Changes to a minibinder against a DUF86 domain-containing protein

Target, a DUF86 domain-containing protein: MRRSDLDFLLDIKTECEVIIRHTGNKSFQEFFENELLSRAIERSLEIIGKASKSVSELMKKEHSKIEWKKIAGLRDVIIHQYFGVDYDLIWDVIHNKVPDLYDQIIKILKAKT

Starting binder, 73 residues: GEEEAKREFERLYEIYLPEFRRLVSAGGGKLARNTYAAILFIYFAARDGRISYSEALEHLLAVVERYRRRAAQ

Computed backbone of the complex, before any changes:
């Protein structure tokens, strides 16, 4: 595994952990009403997207179960104006996609030890 | 002016936010959830000065109208 890929995977792992830790017991309303929390988690999603874009093509090919293009596009979903933002999609990503991504990243990191 | 836009925005915000909060709490679908969150972030942006209250008022009216139009279909 390339050193730069390791750094990107660790970034993804760290941000997934932040999201899971701070959103697992929140309702939709509780999350979006908490401006500080929702902004912090949106930042975490941006970091995940940026890191996923930067992972090497070899790593992406070897782990094609991960939807690398969709994950890399998370920044685009978040930076739209109010009408363009799909808050329900952001919510689905947080509660369904991030935990799955986390599990897949952990498997990659454990296989390399 | 901007002061009048602020008063009208705040008046409508106090009407619409609780309405959409109730819709989401009652199991409202994607459209209600997106409308509710949009209203919150319009308020945050206006309060913080990232957009004017005139812009916020326009956005609020537009997102509520979009909800009403789509919900009627």
């Amino acid at each position: 595994m390339r050193r730069s890929d390791l750094d990107f995977l660790l970034d993804i792992k760290t941000e997934c952990e932040v999201i899971i830790r701070h959103t697992g017991n929140k309702s939709f309303q509780e999350f979006f009403e908490n401006e500080l929390l929702s902004r912090a988690i949106e930042r975490s999603l941006e970091i995940i997207g940026k890191a996923s874009k930067s992972v090497s093509e070899l790593m992406k090919k070897e782990h094609s179960k991960i939807e690398w293009k969709k994950i890399a596009g998370l920044r685009d979903v978040i930076i739209h104006q109010y009408f363009g933002v799909d808050y329900d999609l952001i919510w689905d990503v947080i509660h369904n996609k991030v935990p799955d991504l986390y599990d897949q990243i952990i498997k990659i990191l454990k296989a390399k030890t | 002016g901007e002061e009048e836009a602020k008063r009208e925005f705040e008046r409508l915000y106090e009407i619409y936010l609780p309405e959409f909060r109730r819709l989401v709490s009652a199991g409202g679908g994607k459209l209600a959830r997106n409308t509710y969150a949009a209203i919150l972030f319009i308020y945050f942006a206006a309060r913080d000065g990232r957009i004017s209250y005139s812009e916020a008022l326009e956005h609020l009216l537009a997102v509520v109208e979009r909800y009403r139009r789509r919900a009627a279909q």

The site on the target combines aromatic residues (F28, F32, Y82, Y87) with acidic ones (E33, E35, D86, D88) and the polar Q29. The binder lays its second helix across this surface, with the first helix reaching the target's Q29 and E33 and the third reaching its F83. All structures and binding effects described here are computed, not measured. Every change is to a binder residue and is made on the running best, initially the starting design.

Round 1. V24A shortens a first-helix residue that rests on the target's Q29, and L40F enlarges a second-helix residue lying against the target's F32 and E33. Once these are introduced, the predicted interaction weakens sharply. The model cannot place this binder reliably, so there are no new contacts to read. Crowding by the ring or lost packing at position 24 could be responsible.

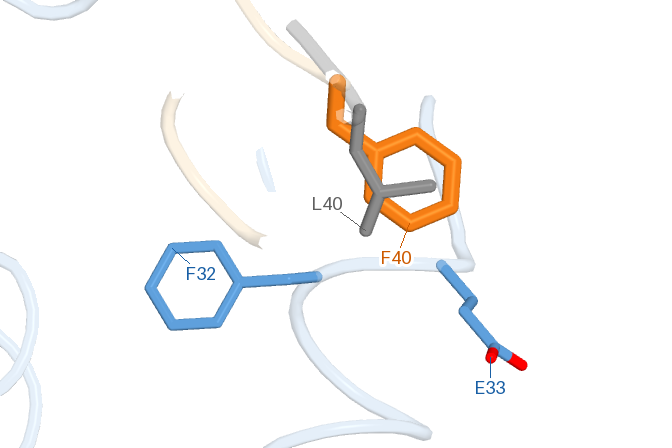
L40F beside the target's F32 and E33, with the old side chain in gray, the new one in orange and target residues in blue. In every panel, a dashed line is a polar contact in that particular model; only those that persist from model to model count as bonds in the text.

Round 2. R33F and F44R act on the second helix, where R33 touches the target's F28 and forms a salt bridge with its D88, and F44 lies against its E35. The pair is expected to weaken binding. The binder's F33 still meets F28 but cannot pair with D88, while R44 touches E35 and hydrogen-bonds to the target's F32 backbone. The lost charge pair, along with some lost packing by the binder's Y36, L40 and I42, probably outweighs that new bond.

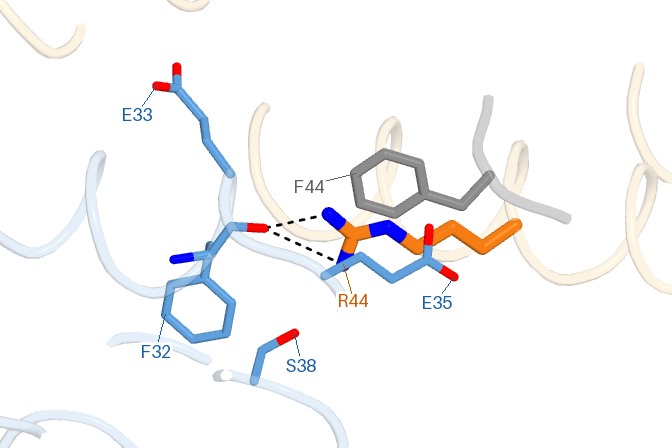
F44R with the target's F32, E33, E35 and S38.

Round 3. R33Q removes the charge facing the target's D88, and R50K alters a loop residue near the target's like-charged R39. When it comes to this pair, predicted binding gets much worse. No dependable arrangement of the complex emerges. Glutamine cannot form the salt bridge, and lysine presumably does little to relieve repulsion from R39.

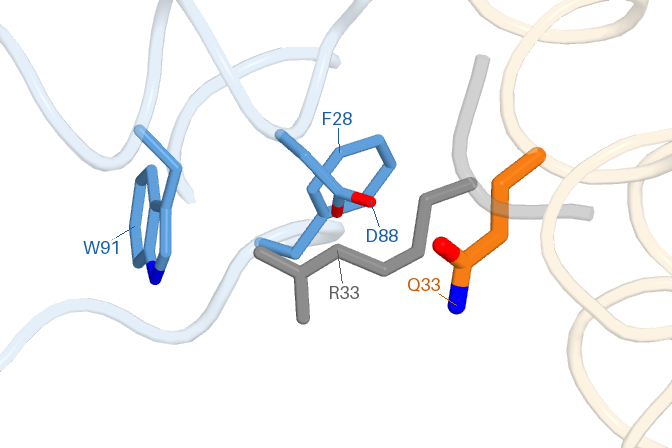
R33Q with the target's F28, D88 and W91.

Round 4. R21Y replaces a first-helix arginine that pairs with the target's E33 and makes a backbone hydrogen bond with its Q29, while F44H replaces the ring against its E35. Predicted affinity comes out lower. The binder's Y21 only leans on Q29, H44 still touches E35, and R47 loses its own salt bridge to E35. Poorer charge pairing along this acidic edge is the likely cost.

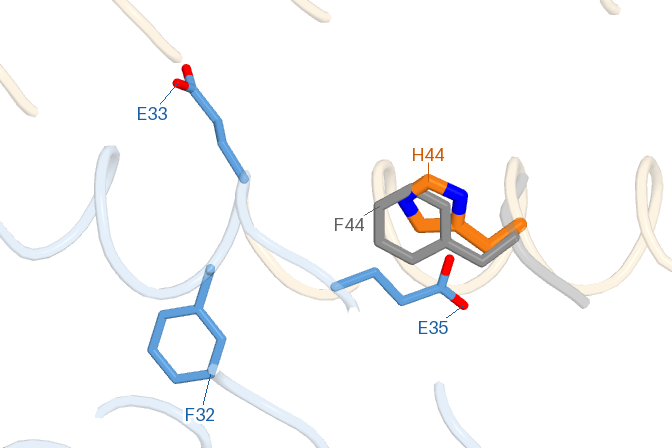
F44H with the target's F32, E33 and E35.

Round 5. R21Y and R33V replace the arginines paired with the target's E33 and D88, respectively. They yield a binder predicted to grip far less firmly than the running best. Its position on the target is uncertain, plausibly because neither replacement can pair with a carboxylate.

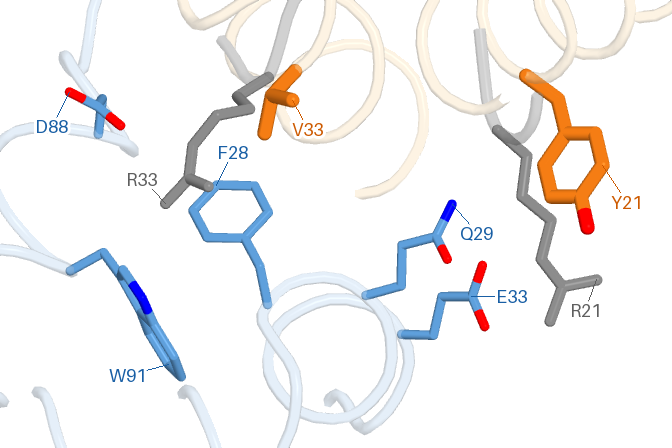
R33V and R21Y with the target's F28, Q29, E33 and D88.

Round 6. R33H changes the partner of the target's F28 and D88, and N34D changes its neighbor, which hydrogen-bonds to the target's D86 and to the backbone of Y87 and D88. With both in place, the modelled interaction becomes much weaker. No trustworthy complex is found. Aspartate lacks asparagine's hydrogen-bond-donating amide and brings negative charge to an acidic patch, which could repel it just as the arginine's charge is withdrawn.

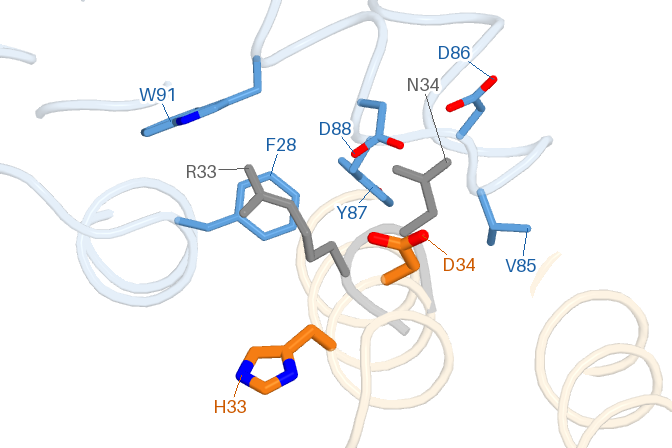
N34D and R33H with the target's F28, D86, Y87 and D88.

Round 7. N34S shortens the residue bonded to the target's D86, Y87 and D88, and L40Q makes the contact with its F32 and E33 polar. These changes are expected to weaken binding greatly. The binder finds no convincing placement. Serine may be too short to maintain the hydrogen bonds, and glutamine may be a poor partner for the F32 ring.

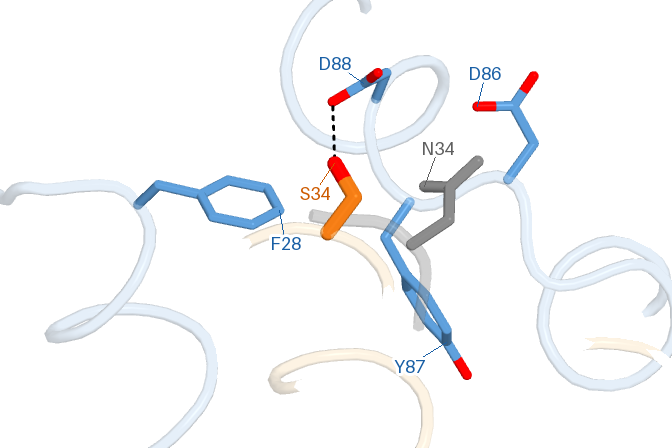
N34S with the target's F28, D86, Y87 and D88.

Round 8. K30Q and R33I replace the second-helix residues that form salt bridges with the target's D86 and D88, respectively. Here, predicted binding gets far worse. The binding geometry is unresolved, but leaving both aspartates without their positive partners is a reasonable explanation.

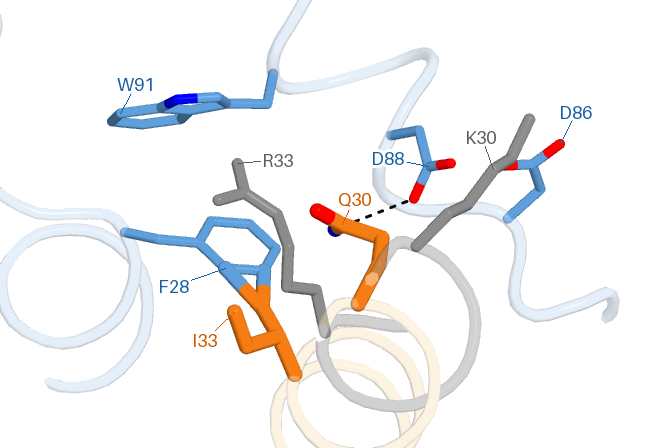
K30Q and R33I with the target's F28, D86 and D88.

Round 9. R33N shortens the residue touching the target's F28 and D88, and F44R replaces the ring against its E35. Predicted affinity goes up, and this design becomes the running best. The binder's N33 keeps the F28 contact and hydrogen-bonds to D88. R44 forms a salt bridge with E35 and bonds to the backbone of the target's F32 and E33, a good use of arginine's charge and hydrogen-bond donors. This design differs from that of round 2 only at position 33, so asparagine suits that spot better than phenylalanine, probably because it still engages D88. The gain over the start belongs to the pair.

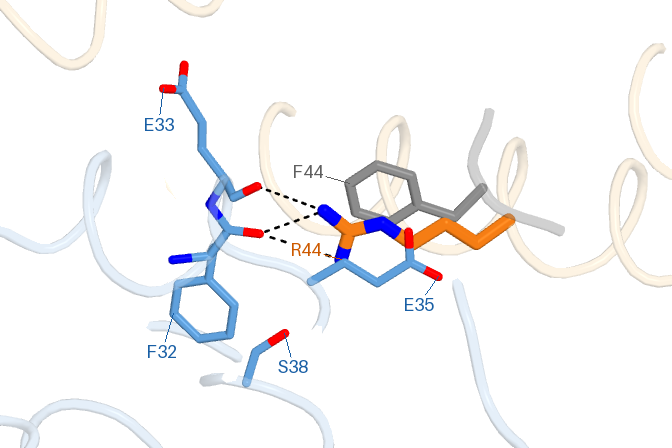
F44R with the target's F32, E33, E35 and S38.

Round 10. K6R alters a first-helix residue with no lasting target contact, and A38S adds a hydroxyl to a second-helix residue that grazes the target's Y82 and Y87. The resulting binder is predicted to grip more firmly than the running best, and both changes carry forward. R6 stays clear of the target, and S38 now also brushes the target's G84. The binder's I42 gains contact with the target's F83, while its R66 loses a hydrogen bond there and its N34 stops packing against Y87. These shifts do not clearly explain the gain.

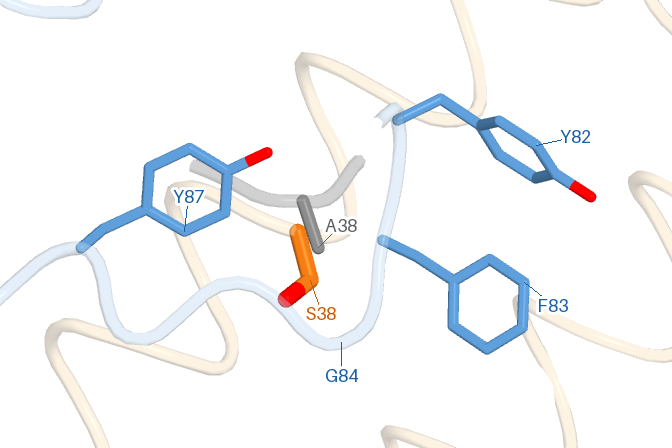
A38S with the target's Y82, F83, G84 and Y87.

Round 11. N33L replaces the amide bonded to the target's D88, and R44W replaces the arginine bonded to its F32, E33 and E35. Once they are introduced, the predicted interaction weakens greatly. The binder's L33 merely touches F28 and W44 merely touches E35, while its N34 loses hydrogen bonds to D86 and the D88 backbone. The binder's K30 gains a salt bridge to D88, but that and the hydrophobic contact apparently cannot replace the lost polar bonds.

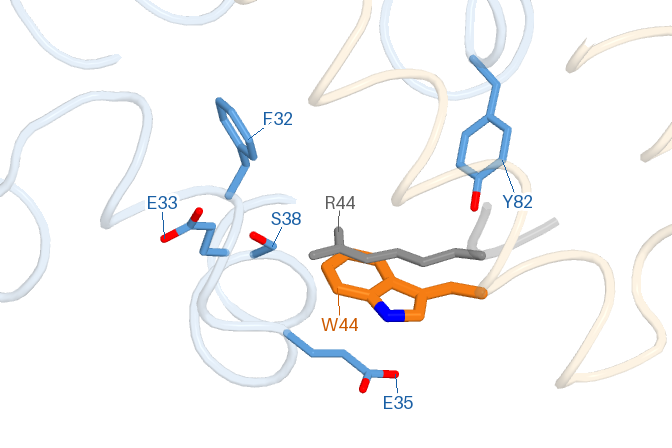
R44W with the target's F32, E33, E35 and Y82.

Round 12. R44L and R47N replace the second-helix arginines that share the target's E35 as a salt-bridge partner. This is expected to weaken binding severely. The model settles on no clear complex, perhaps because E35 is left without a countercharge and leucine cannot bond to the nearby target backbone.

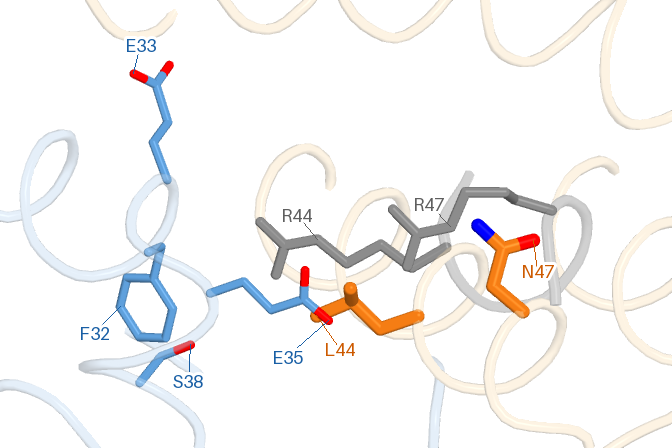
R44L and R47N with the target's F32, E33, E35 and S38.

Round 13. N33F and R44W put aromatic rings in place of the residues bonded to the target's D88 and to its F32, E33 and E35. For this combination, predicted binding gets much worse. The binder's placement is unreliable. As in round 11, the likely trouble is that bulky hydrophobic groups face oxygens previously met by polar partners.

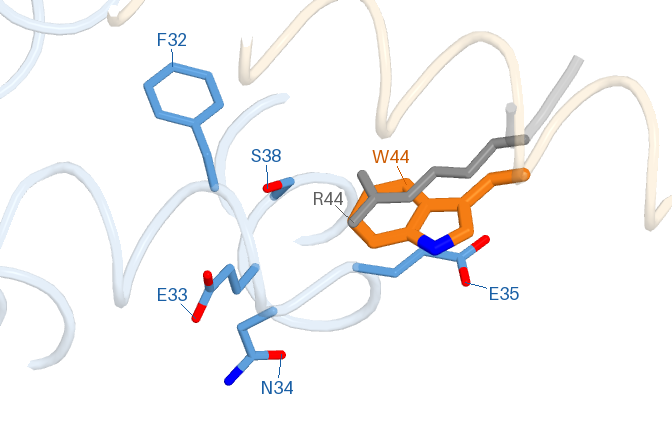
R44W with the target's F32, E33, N34 and E35.

Round 14. Y36K replaces a second-helix tyrosine that lies on the target's Q29 and E33 and hydrogen-bonds to E33, while R44N shortens the arginine paired with its E35. Predicted affinity falls steeply. No credible bound structure results. Lysine matches E33 in charge but lacks the ring's broad surface, and asparagine probably lacks the reach, as well as the charge, to stand in for R44.

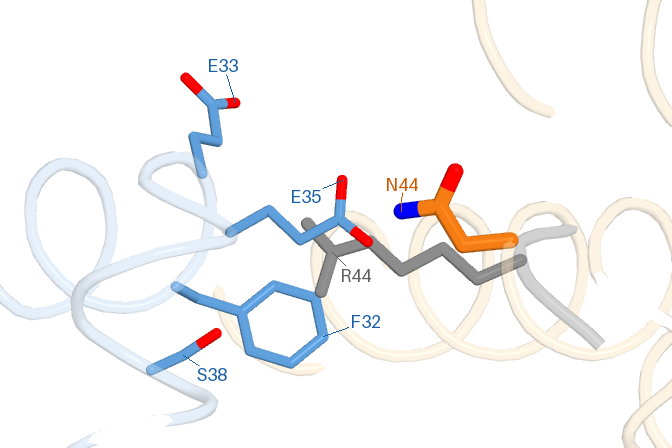
R44N with the target's F32, E33, E35 and S38.

Round 15. R21K changes the residue touching the target's Q29 and paired with its E33, and I42F enlarges a second-helix residue resting on its F83. They give a binder predicted to hold far less firmly than the running best. K21 keeps the salt bridge but leaves Q29, and F42 meets the target's G84 instead of F83. The binder's K30 switches from D86 to D88, and its N33 and N34 lose hydrogen bonds to D88 and D86, respectively. The larger ring may disturb the fit along this target loop, though its effect is not separated from that of R21K.

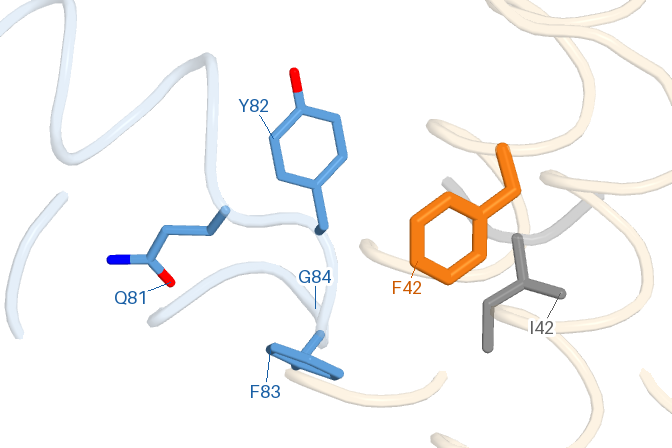
I42F with the target's Q81, Y82, F83 and G84.

Round 16. S25E lengthens a first-helix residue hydrogen-bonded to the target's Q29, and A62E alters a third-helix residue that by now has no stable target contact. With these introduced, the predicted interaction strengthens, making this the running best. E25 keeps the hydrogen bond and also packs against Q29, while E62 stays off the target. The binder's F41 and R50 both gain contact with the target's H80, and I42 leaves F83. The fuller Q29 contact and the engagement of H80 may explain the gain, but neither change is tested alone.

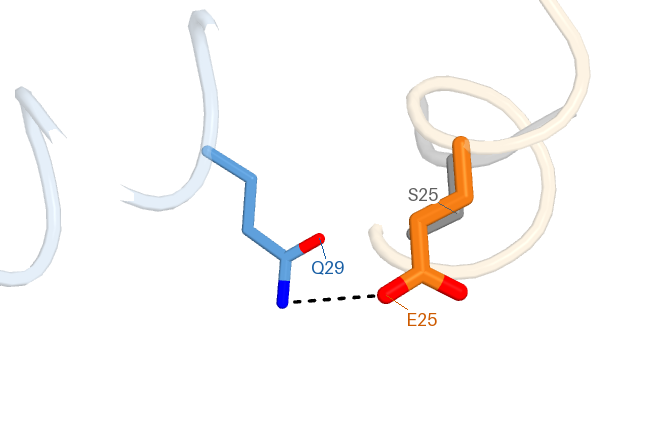
S25E with the target's Q29.

Round 17. E10L changes a first-helix residue away from the interface, and L40I reshapes the side chain against the target's F32 and E33. The pair is expected to weaken binding. L10 makes no lasting contact, and I40 only skims F32 and E33. Isoleucine branches closer to the backbone than leucine and probably fills this space less well.

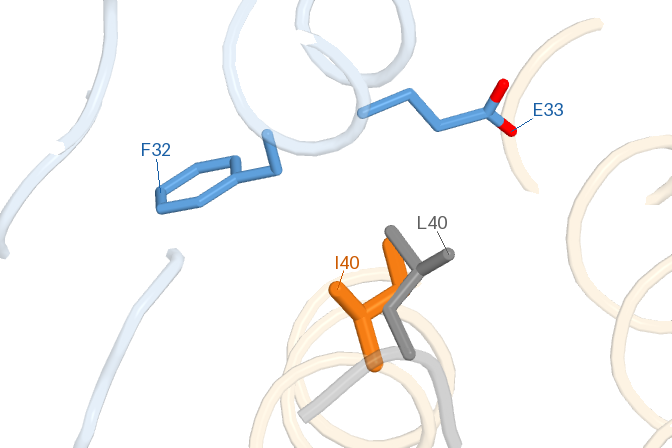
L40I with the target's F32 and E33.

Round 18. E10L is paired with S54R in the third helix, and neither original residue contacts the target steadily. In this case, predicted binding stays about where it was, and the running best stands. Neither new side chain engages the target. E10L appears tolerated here, which points to L40I as the likelier cause of the loss in round 17.

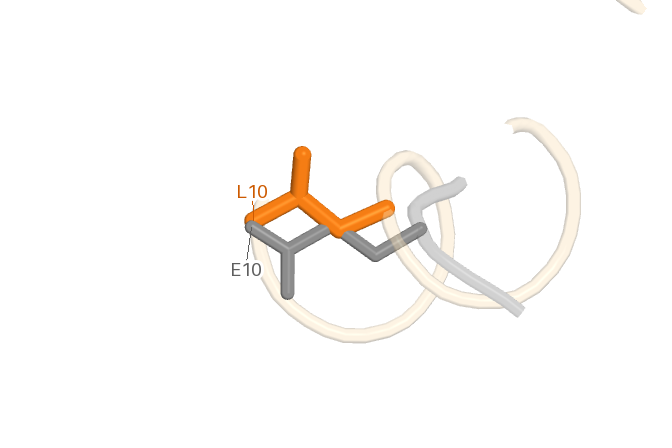
E10L, with no target residue close enough to be drawn.

The best design overall comes from round 16. It carries K6R, S25E, R33N, A38S, F44R and A62E, and is predicted to bind far better than the start, with a confidently modelled interface.

Final binder: GEEEARREFERLYEIYLPEFRRLVEAGGGKLANNTYASILFIYRAARDGRISYSEALEHLLEVVERYRRRAAQ

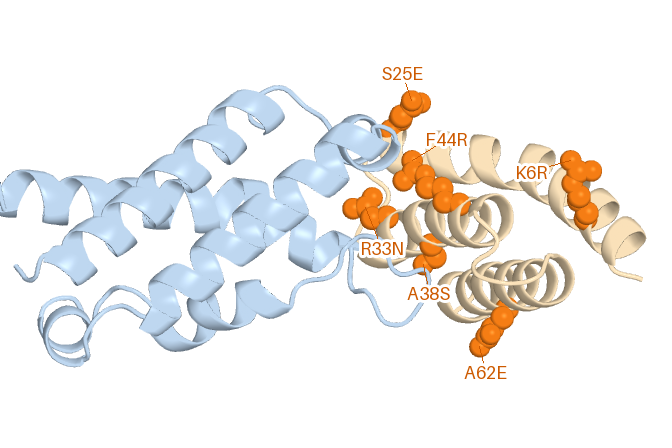
The whole final complex, with the target in pale blue, the binder in pale orange and side chains that differ from the start as orange spheres.

The predictions favor a second helix with a hydrophobic middle and polar partners for the target's acids at either end. In the middle, the binder's A37, L40, F41 and A45 cover the target's F28, F32, Y82 and Y87. Leucine is preferred at position 40, where designs with phenylalanine, glutamine or isoleucine all fare worse, although each has a second change.

At the target's D86 and D88, the predictions favor lysine at binder position 30 and asparagine at 33 and 34. Position 33 seems to need to touch F28 while bonding to D88, as arginine and asparagine do; polarity alone is no guarantee, given the designs with glutamine and histidine. At the target's E35, they favor arginine at binder positions 44 and 47, with R44 also reaching the backbone. The binder's R21, E25 and Y36 complete the interface around the target's Q29 and E33, and R50 bonds to the backbone of its H80.

The predictions argue against hydrophobic replacements for the binder's N33 and R44, against stripping partners from the target's acids, and, more tentatively, against an acid at binder position 34 or a larger residue at 42.